# Substitutions in a nanobody against a cyanobacterial DOMON domain

Let us begin with the surface that the nanobody covered. On the target, a DOMON domain-containing protein from Cyanophyceae, it took in several strands, a short stretch of helix and the neighboring loops, mixing hydrophobic side chains with charged ones.

The target sequence was: MAKKVVGIHLVCRQRLRVEELGNGKFKSGHWKIAESSANTAQYLALHESKNQPSYKQGIIEKWERSSERPDRIIFYVKATDEQKEWVGGGTGEKGYLWSDE

The starting nanobody was: QVQLQESGGGLVQPGGSLRLSCAASGFSIRNYQLSWVRQAPGEGREWVSAIVVVVNIIYYADSVKGRFTIARDNVKNTLYLLMDSLKSDDTAVYYCARRDKMESPLEVFSIWGQGTQVTVSS

Every structure and outcome here came from a prediction of the interface, and none was measured in an experiment. Numbering runs sequentially along each chain and follows no antibody scheme. Each variant was made from, and compared with, the best design so far, which we will call the baseline.

## P105->G

With P105->G, in CDR3, predicted affinity was much higher. The proline had only grazed target W63 and E64, whereas glycine formed a backbone-to-backbone hydrogen bond with W63. Nearby, binder K101 and M102 gained packing against target T40 and N39, respectively. Proline has no amide hydrogen and restricts the backbone, so a small, flexible glycine may have let the loop settle against the target strand. This variant became the baseline.

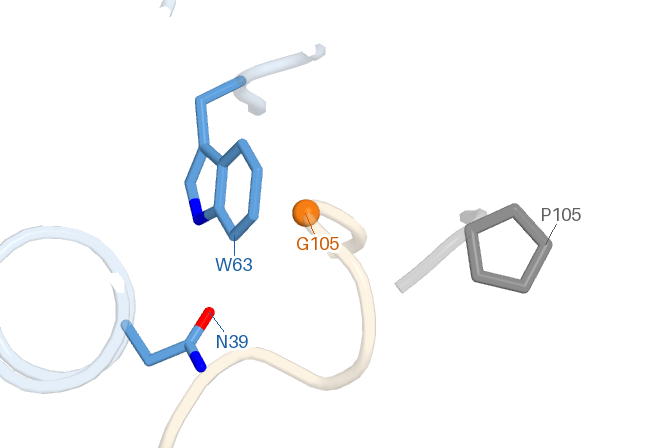
P105->G near target N39 and W63, with the old binder laid onto the new pose, the old side chain gray, the new residue orange and target residues blue. These views use one predicted model apiece and draw its polar contacts as dashes; some don't hold up in repeat predictions, and the text doesn't count them.

## Q33->L/I58->T/E107->P

The calculation favored Q33->L/I58->T/E107->P. In CDR1, leucine kept the backbone hydrogen bond to target Q42 and added packing against Q42 and I59, a reasonable setting for an aliphatic side chain. Position 58, in CDR2, remained marginal to target T80. In CDR3, proline replaced a glutamate that had lain against the like-charged target E61. This comparison could not divide the credit, and all three substitutions were carried forward.

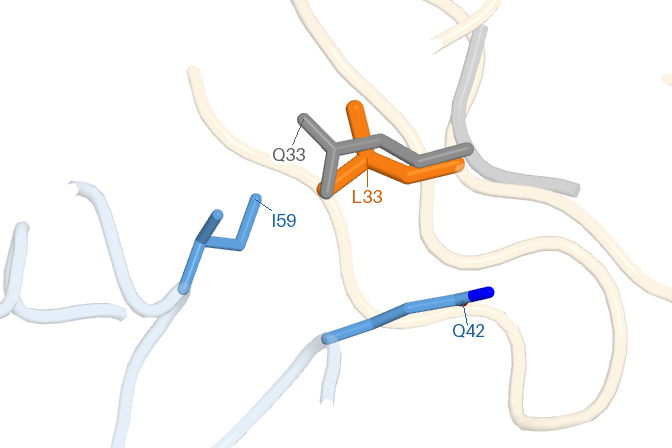
Q33->L beside target Q42 and I59.

## Y59->F/R99->S/P107->Y

Predicted affinity decreased sharply with Y59->F/R99->S/P107->Y. The CDR2 phenylalanine kept contact with target K78 and added I59, while the CDR3 tyrosine lay against target I60 and E61 and hydrogen-bonded to the I60 backbone. Serine, however, lost the bonds that binder R99 had made from CDR3 to the backbone of target A41 and I60. That loss was a plausible cause, though three simultaneous changes left it unproven. The baseline stayed.

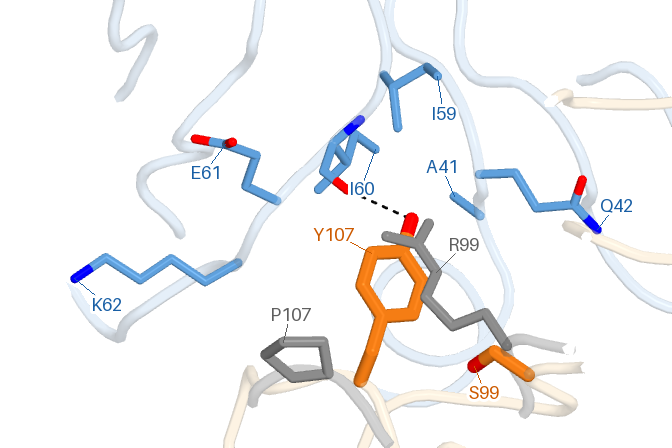
P107->Y and R99->S, with target A41, I60 and E61.

## L33->Y

L33->Y was expected to hurt, and was not kept. Tyrosine reproduced the leucine's contacts with target Q42 and I59, but its neighbors changed. Binder V52 lost target I59, and binder R99 lost its bond to target A41, although some packing appeared elsewhere. Perhaps the larger ring fitted only at the expense of the residues around it.

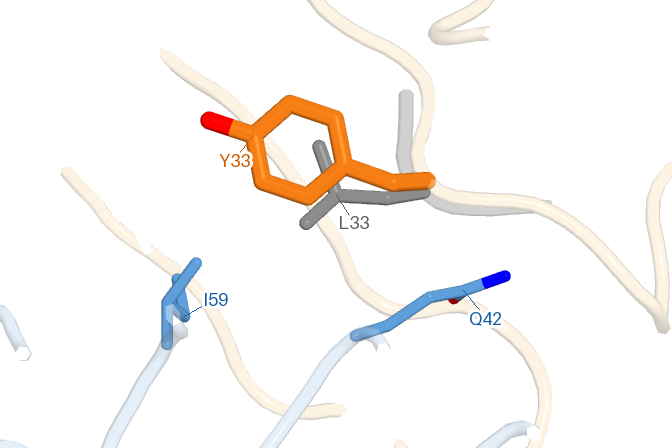
L33->Y next to target Q42 and I59.

## P107->E

Restoring the glutamate through P107->E gave lower predicted affinity. Proline had lightly touched target E61 and K62, and glutamate brushed only E61, so the contacts explained little. An acid near another acid, or a less constrained loop, could have been responsible. Proline stayed, and the result suggested that it had contributed to the earlier triple substitution's gain.

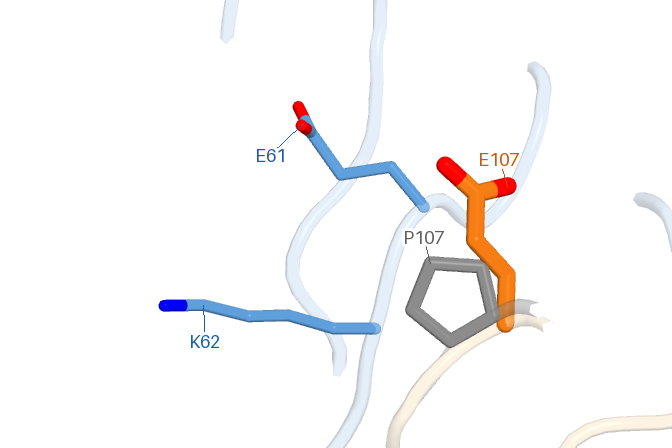
P107->E near target E61 and K62.

## N56->L

N56->L was predicted to be neutral. Both side chains sat at the fringe of the CDR2 interface, scarcely reaching target E82, which probably explains why exchanging a polar group for a hydrophobic one mattered so little. The baseline kept its asparagine.

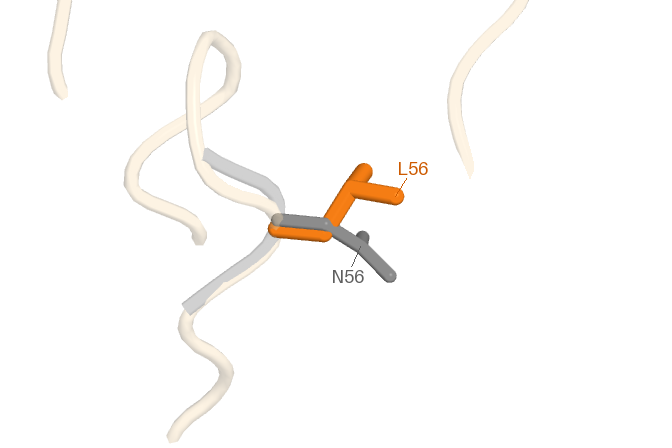
N56->L, with no target residue close enough to be drawn.

## N31->Y

Predicted affinity was about the same after N31->Y, in CDR1. Tyrosine retained the backbone bond to target K4, lost the one to Q42, and spread over target V6, S99 and D100, hydrogen-bonding to the last. Meanwhile, binder R30 lost its salt bridge to target D100, and binder L33 and V52 lost some packing. Gains and losses may have cancelled, and the substitution was not adopted.

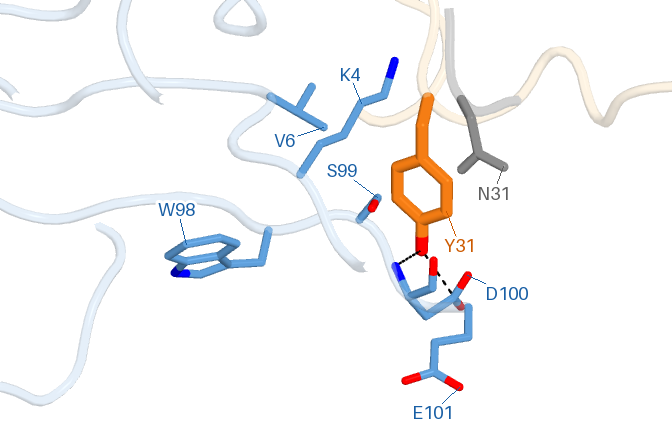
N31->Y among target K4, V6, S99 and D100.

## I57->Y

The calculation was indifferent to I57->Y. This CDR2 isoleucine had rested against target Y43, I59, T80 and K84. Tyrosine preserved those contacts, extended to target Q57, G58 and E82, and hydrogen-bonded to the E82 backbone. Elsewhere, binder N31 and R99 lost bonds to target Q42 and A41, respectively. The patch apparently accepted an aromatic ring without rewarding it, and isoleucine remained.

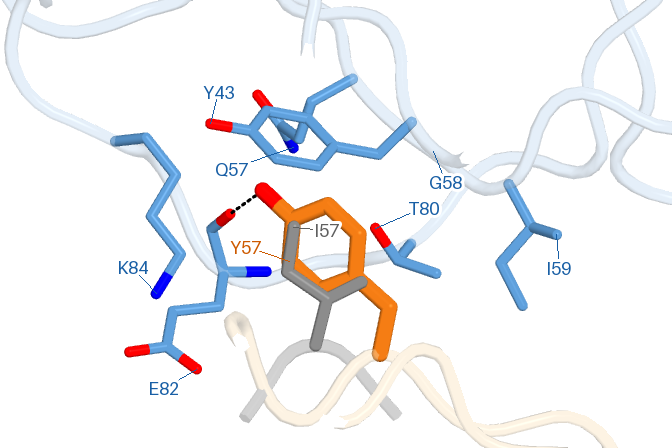
I57->Y with target Y43, I59, T80, E82 and K84.

## R99->V

R99->V was predicted to be strongly deleterious. Arginine had reached the backbone of target A41 and I60, while valine, short and unable to donate side-chain hydrogen bonds, made no lasting contact. Binder K101 also came away from target T40. Because this substitution stood alone, it strengthened the suspicion that losing arginine had harmed the serine-containing variant too. The baseline was unchanged.

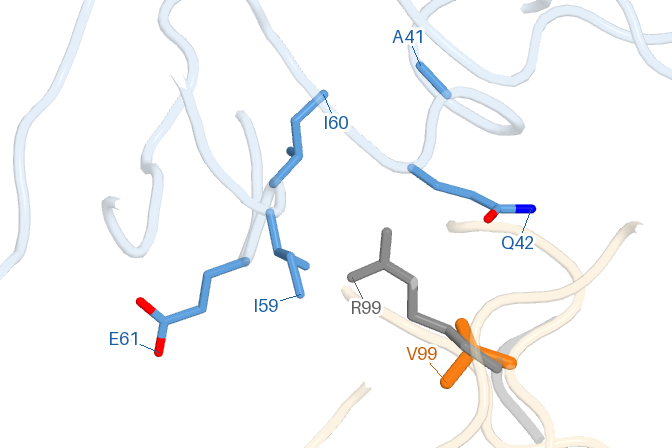
R99->V near target A41, Q42 and I60.

## M102->P

With M102->P, predicted affinity was far lower. In CDR3, methionine had made a backbone-to-backbone hydrogen bond with target N39 and nestled against N39, I60 and K62. Proline kept only a faint contact with N39, and the CDR1 backbone bonds to target Q42 disappeared. Lacking both an amide hydrogen and a long side chain, proline probably could fill neither of methionine's roles. It was rejected.

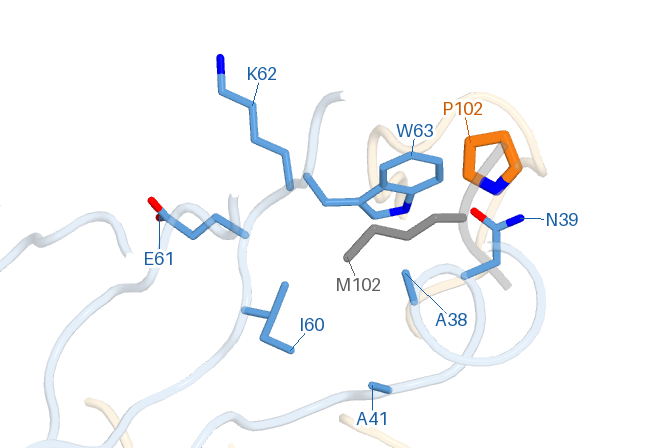
M102->P beside target N39, I60 and K62.

## N31->D/M102->P/G105->L

The combination N31->D/M102->P/G105->L was disfavored by the calculation and set aside. Aspartate traded backbone bonds to target K4 and Q42 for contacts with target V6, S99 and D100. Proline lay against target N39 and I60 without the backbone bond, and leucine lost the bond to target W63. Notice that the penalty was smaller than for M102->P alone. The contacts did not clearly explain why, although the proline was better packed here.

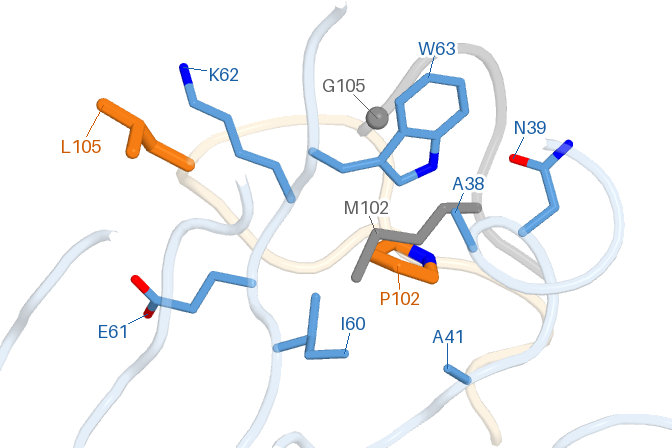
M102->P and G105->L near target N39, I60 and W63, with the old binder laid onto the new pose.

## R30->S

Predicted affinity increased with R30->S. This CDR1 substitution gave up a salt bridge to target D100 and left serine just within reach of target S99. Next door, however, binder N31 gained a hydrogen bond to target S99 and packing against target D100. An exposed salt bridge is often worth little, and the smaller residue may have allowed its neighbor a closer fit. This variant became the baseline.

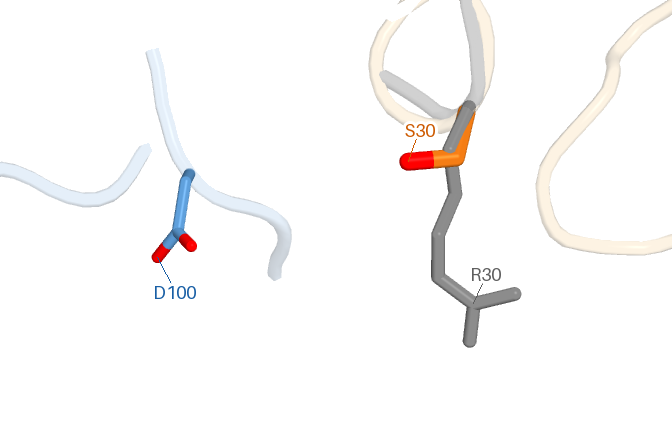
R30->S with target D100.

## M102->K

M102->K was predicted to be deleterious. Lysine kept the backbone bond to target N39 and the packing against N39, I60 and K62, and even added hydrogen bonds to the backbone of target A38 and A41. The contacts alone therefore did not account for the result. One possibility was the cost of partly burying a positive charge near target K62. Methionine was retained.

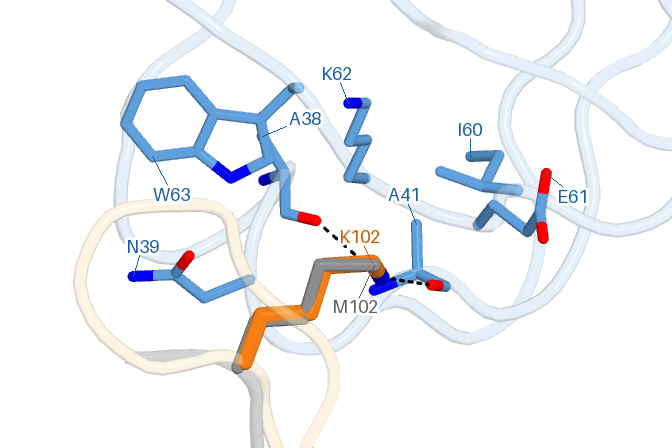
M102->K among target A38, N39, A41, I60 and K62.

## G105->E

The calculation strongly disfavored G105->E. The backbone bond to target W63 survived, and glutamate added packing against that residue, so no lost contact explained the penalty. Taken with the starting proline, this suggested that the position needed glycine itself, perhaps for its small size or for a backbone conformation that other residues adopt poorly. Glycine stayed.

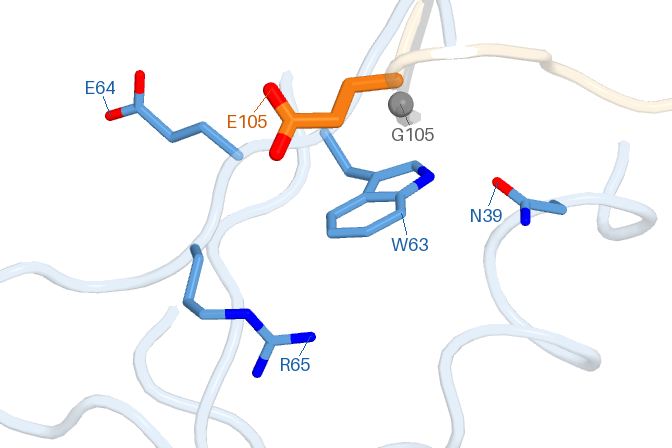
G105->E near target W63, E64 and R65.

## I57->R

I57->R brought a large decrease in predicted affinity. Arginine held on to target T80 but lost Y43, I59 and K84, and binder N31 lost its hydrogen bonds to target K4, Q42 and S99. Since tyrosine had been tolerated, charge on a largely hydrophobic patch seemed a likelier problem than size. The baseline kept isoleucine.

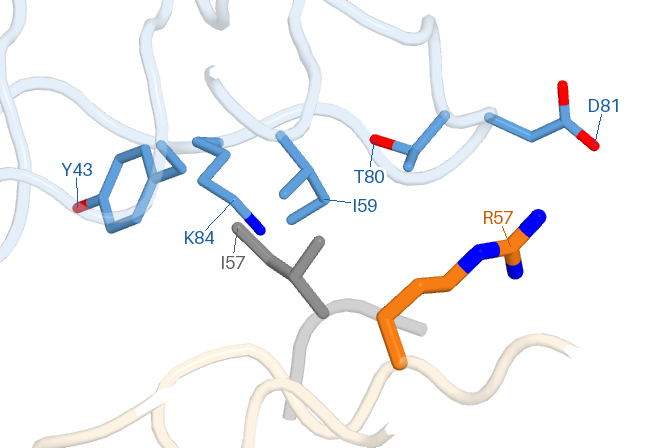
I57->R with target Y43, I59, T80 and K84.

## V54->I/R99->I/G105->L

V54->I/R99->I/G105->L was expected to hurt severely and was discarded. The variant could not be placed reliably on the target, so we had no new contacts to interpret. In the baseline, V54 in CDR2 had only skimmed target V6 and L97, whereas binder R99 and G105 had bonded to the target backbone. The CDR3 substitutions were thus the likelier causes, though neither was isolated here.

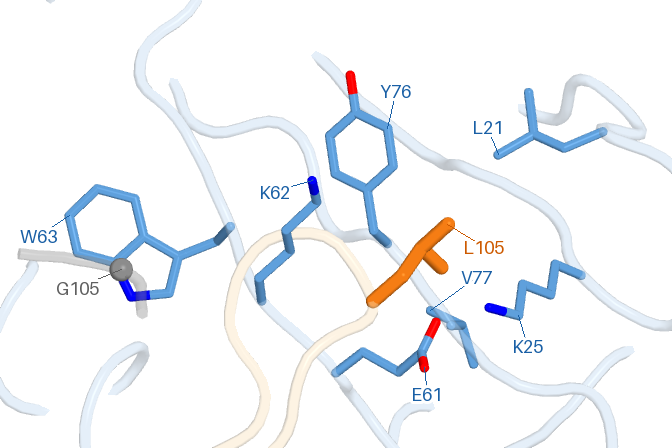
G105->L near target E61, K62 and W63, with the variant laid onto the earlier design's pose.

## P107->G

For P107->G, predicted affinity was lower. Glycine formed a backbone-to-backbone hydrogen bond with target E61, where proline had made only glancing contact, so the contacts pointed the other way. Proline had now outranked both glutamate and glycine, consistent with its ring holding CDR3 in a useful shape. It remained in the baseline.

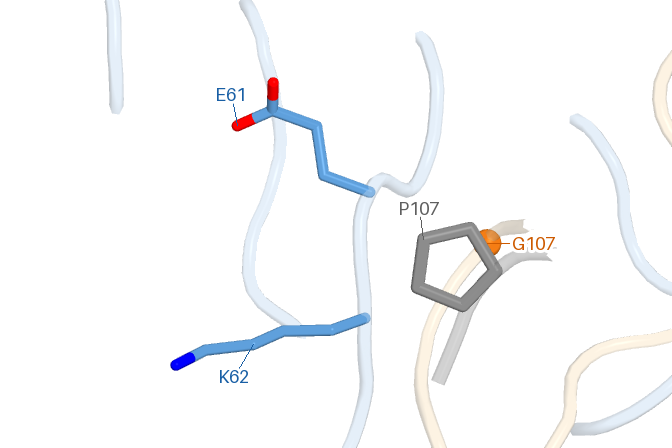
P107->G beside target E61 and K62.

## N31->D

N31->D decreased predicted affinity. Aspartate preserved the backbone bonds to target K4 and Q42 but lost the hydrogen bond to target S99 and the packing against target D100. Asparagine and aspartate are nearly the same shape, so repulsion from that target acid was a reasonable explanation. The substitution was not carried forward.

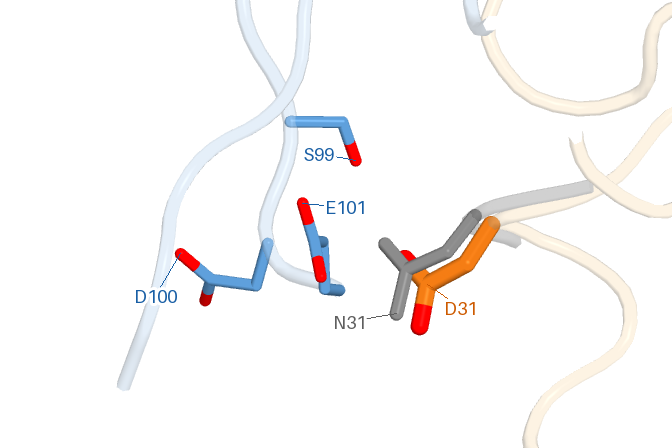
N31->D near target S99, D100 and E101.

## R30->S/Q33->L/I58->T/P105->G/E107->P

The best design overall carried these five substitutions. Its predicted affinity was much higher than that of the start, and its interface was modelled with confidence.

Its sequence was: QVQLQESGGGLVQPGGSLRLSCAASGFSISNYLLSWVRQAPGEGREWVSAIVVVVNITYYADSVKGRFTIARDNVKNTLYLLMDSLKSDDTAVYYCARRDKMESGLPVFSIWGQGTQVTVSS

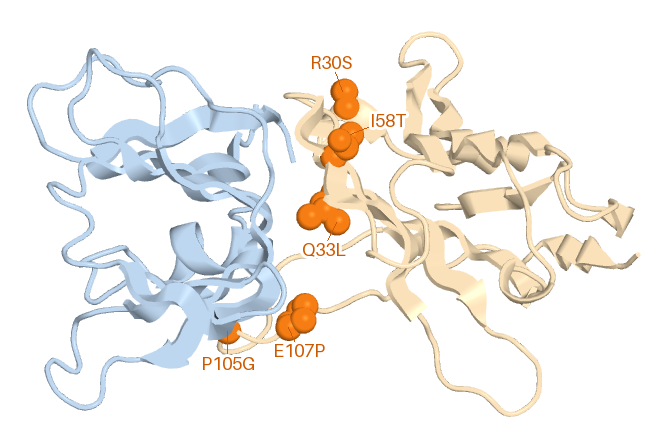
The whole final complex, with the target pale blue, the binder pale orange and the side chains that differ from the start as orange spheres.

So what did this target want from a binder? Above all, the predictions favored a CDR3 that engaged the target's backbone: R99 reaching target A41 and I60, an uncharged, flexible M102 pairing with target N39 and lying against I60 and K62, and G105 pairing with target W63. Proline was preferred at binder position 107, probably for loop shape.

In CDR2, they favored hydrophobic coverage of target Y43 and I59, supplied by binder V52, V55 and I57, with tyrosine tolerated at 57. In CDR1, they preferred serine to arginine at 30, an uncharged asparagine or tyrosine at 31, and leucine to tyrosine at 33.

The binder changes to avoid, by these calculations, were a short side chain at 99, proline or lysine at 102, replacement of glycine at 105, arginine at 57, and an acid at 31 or 107.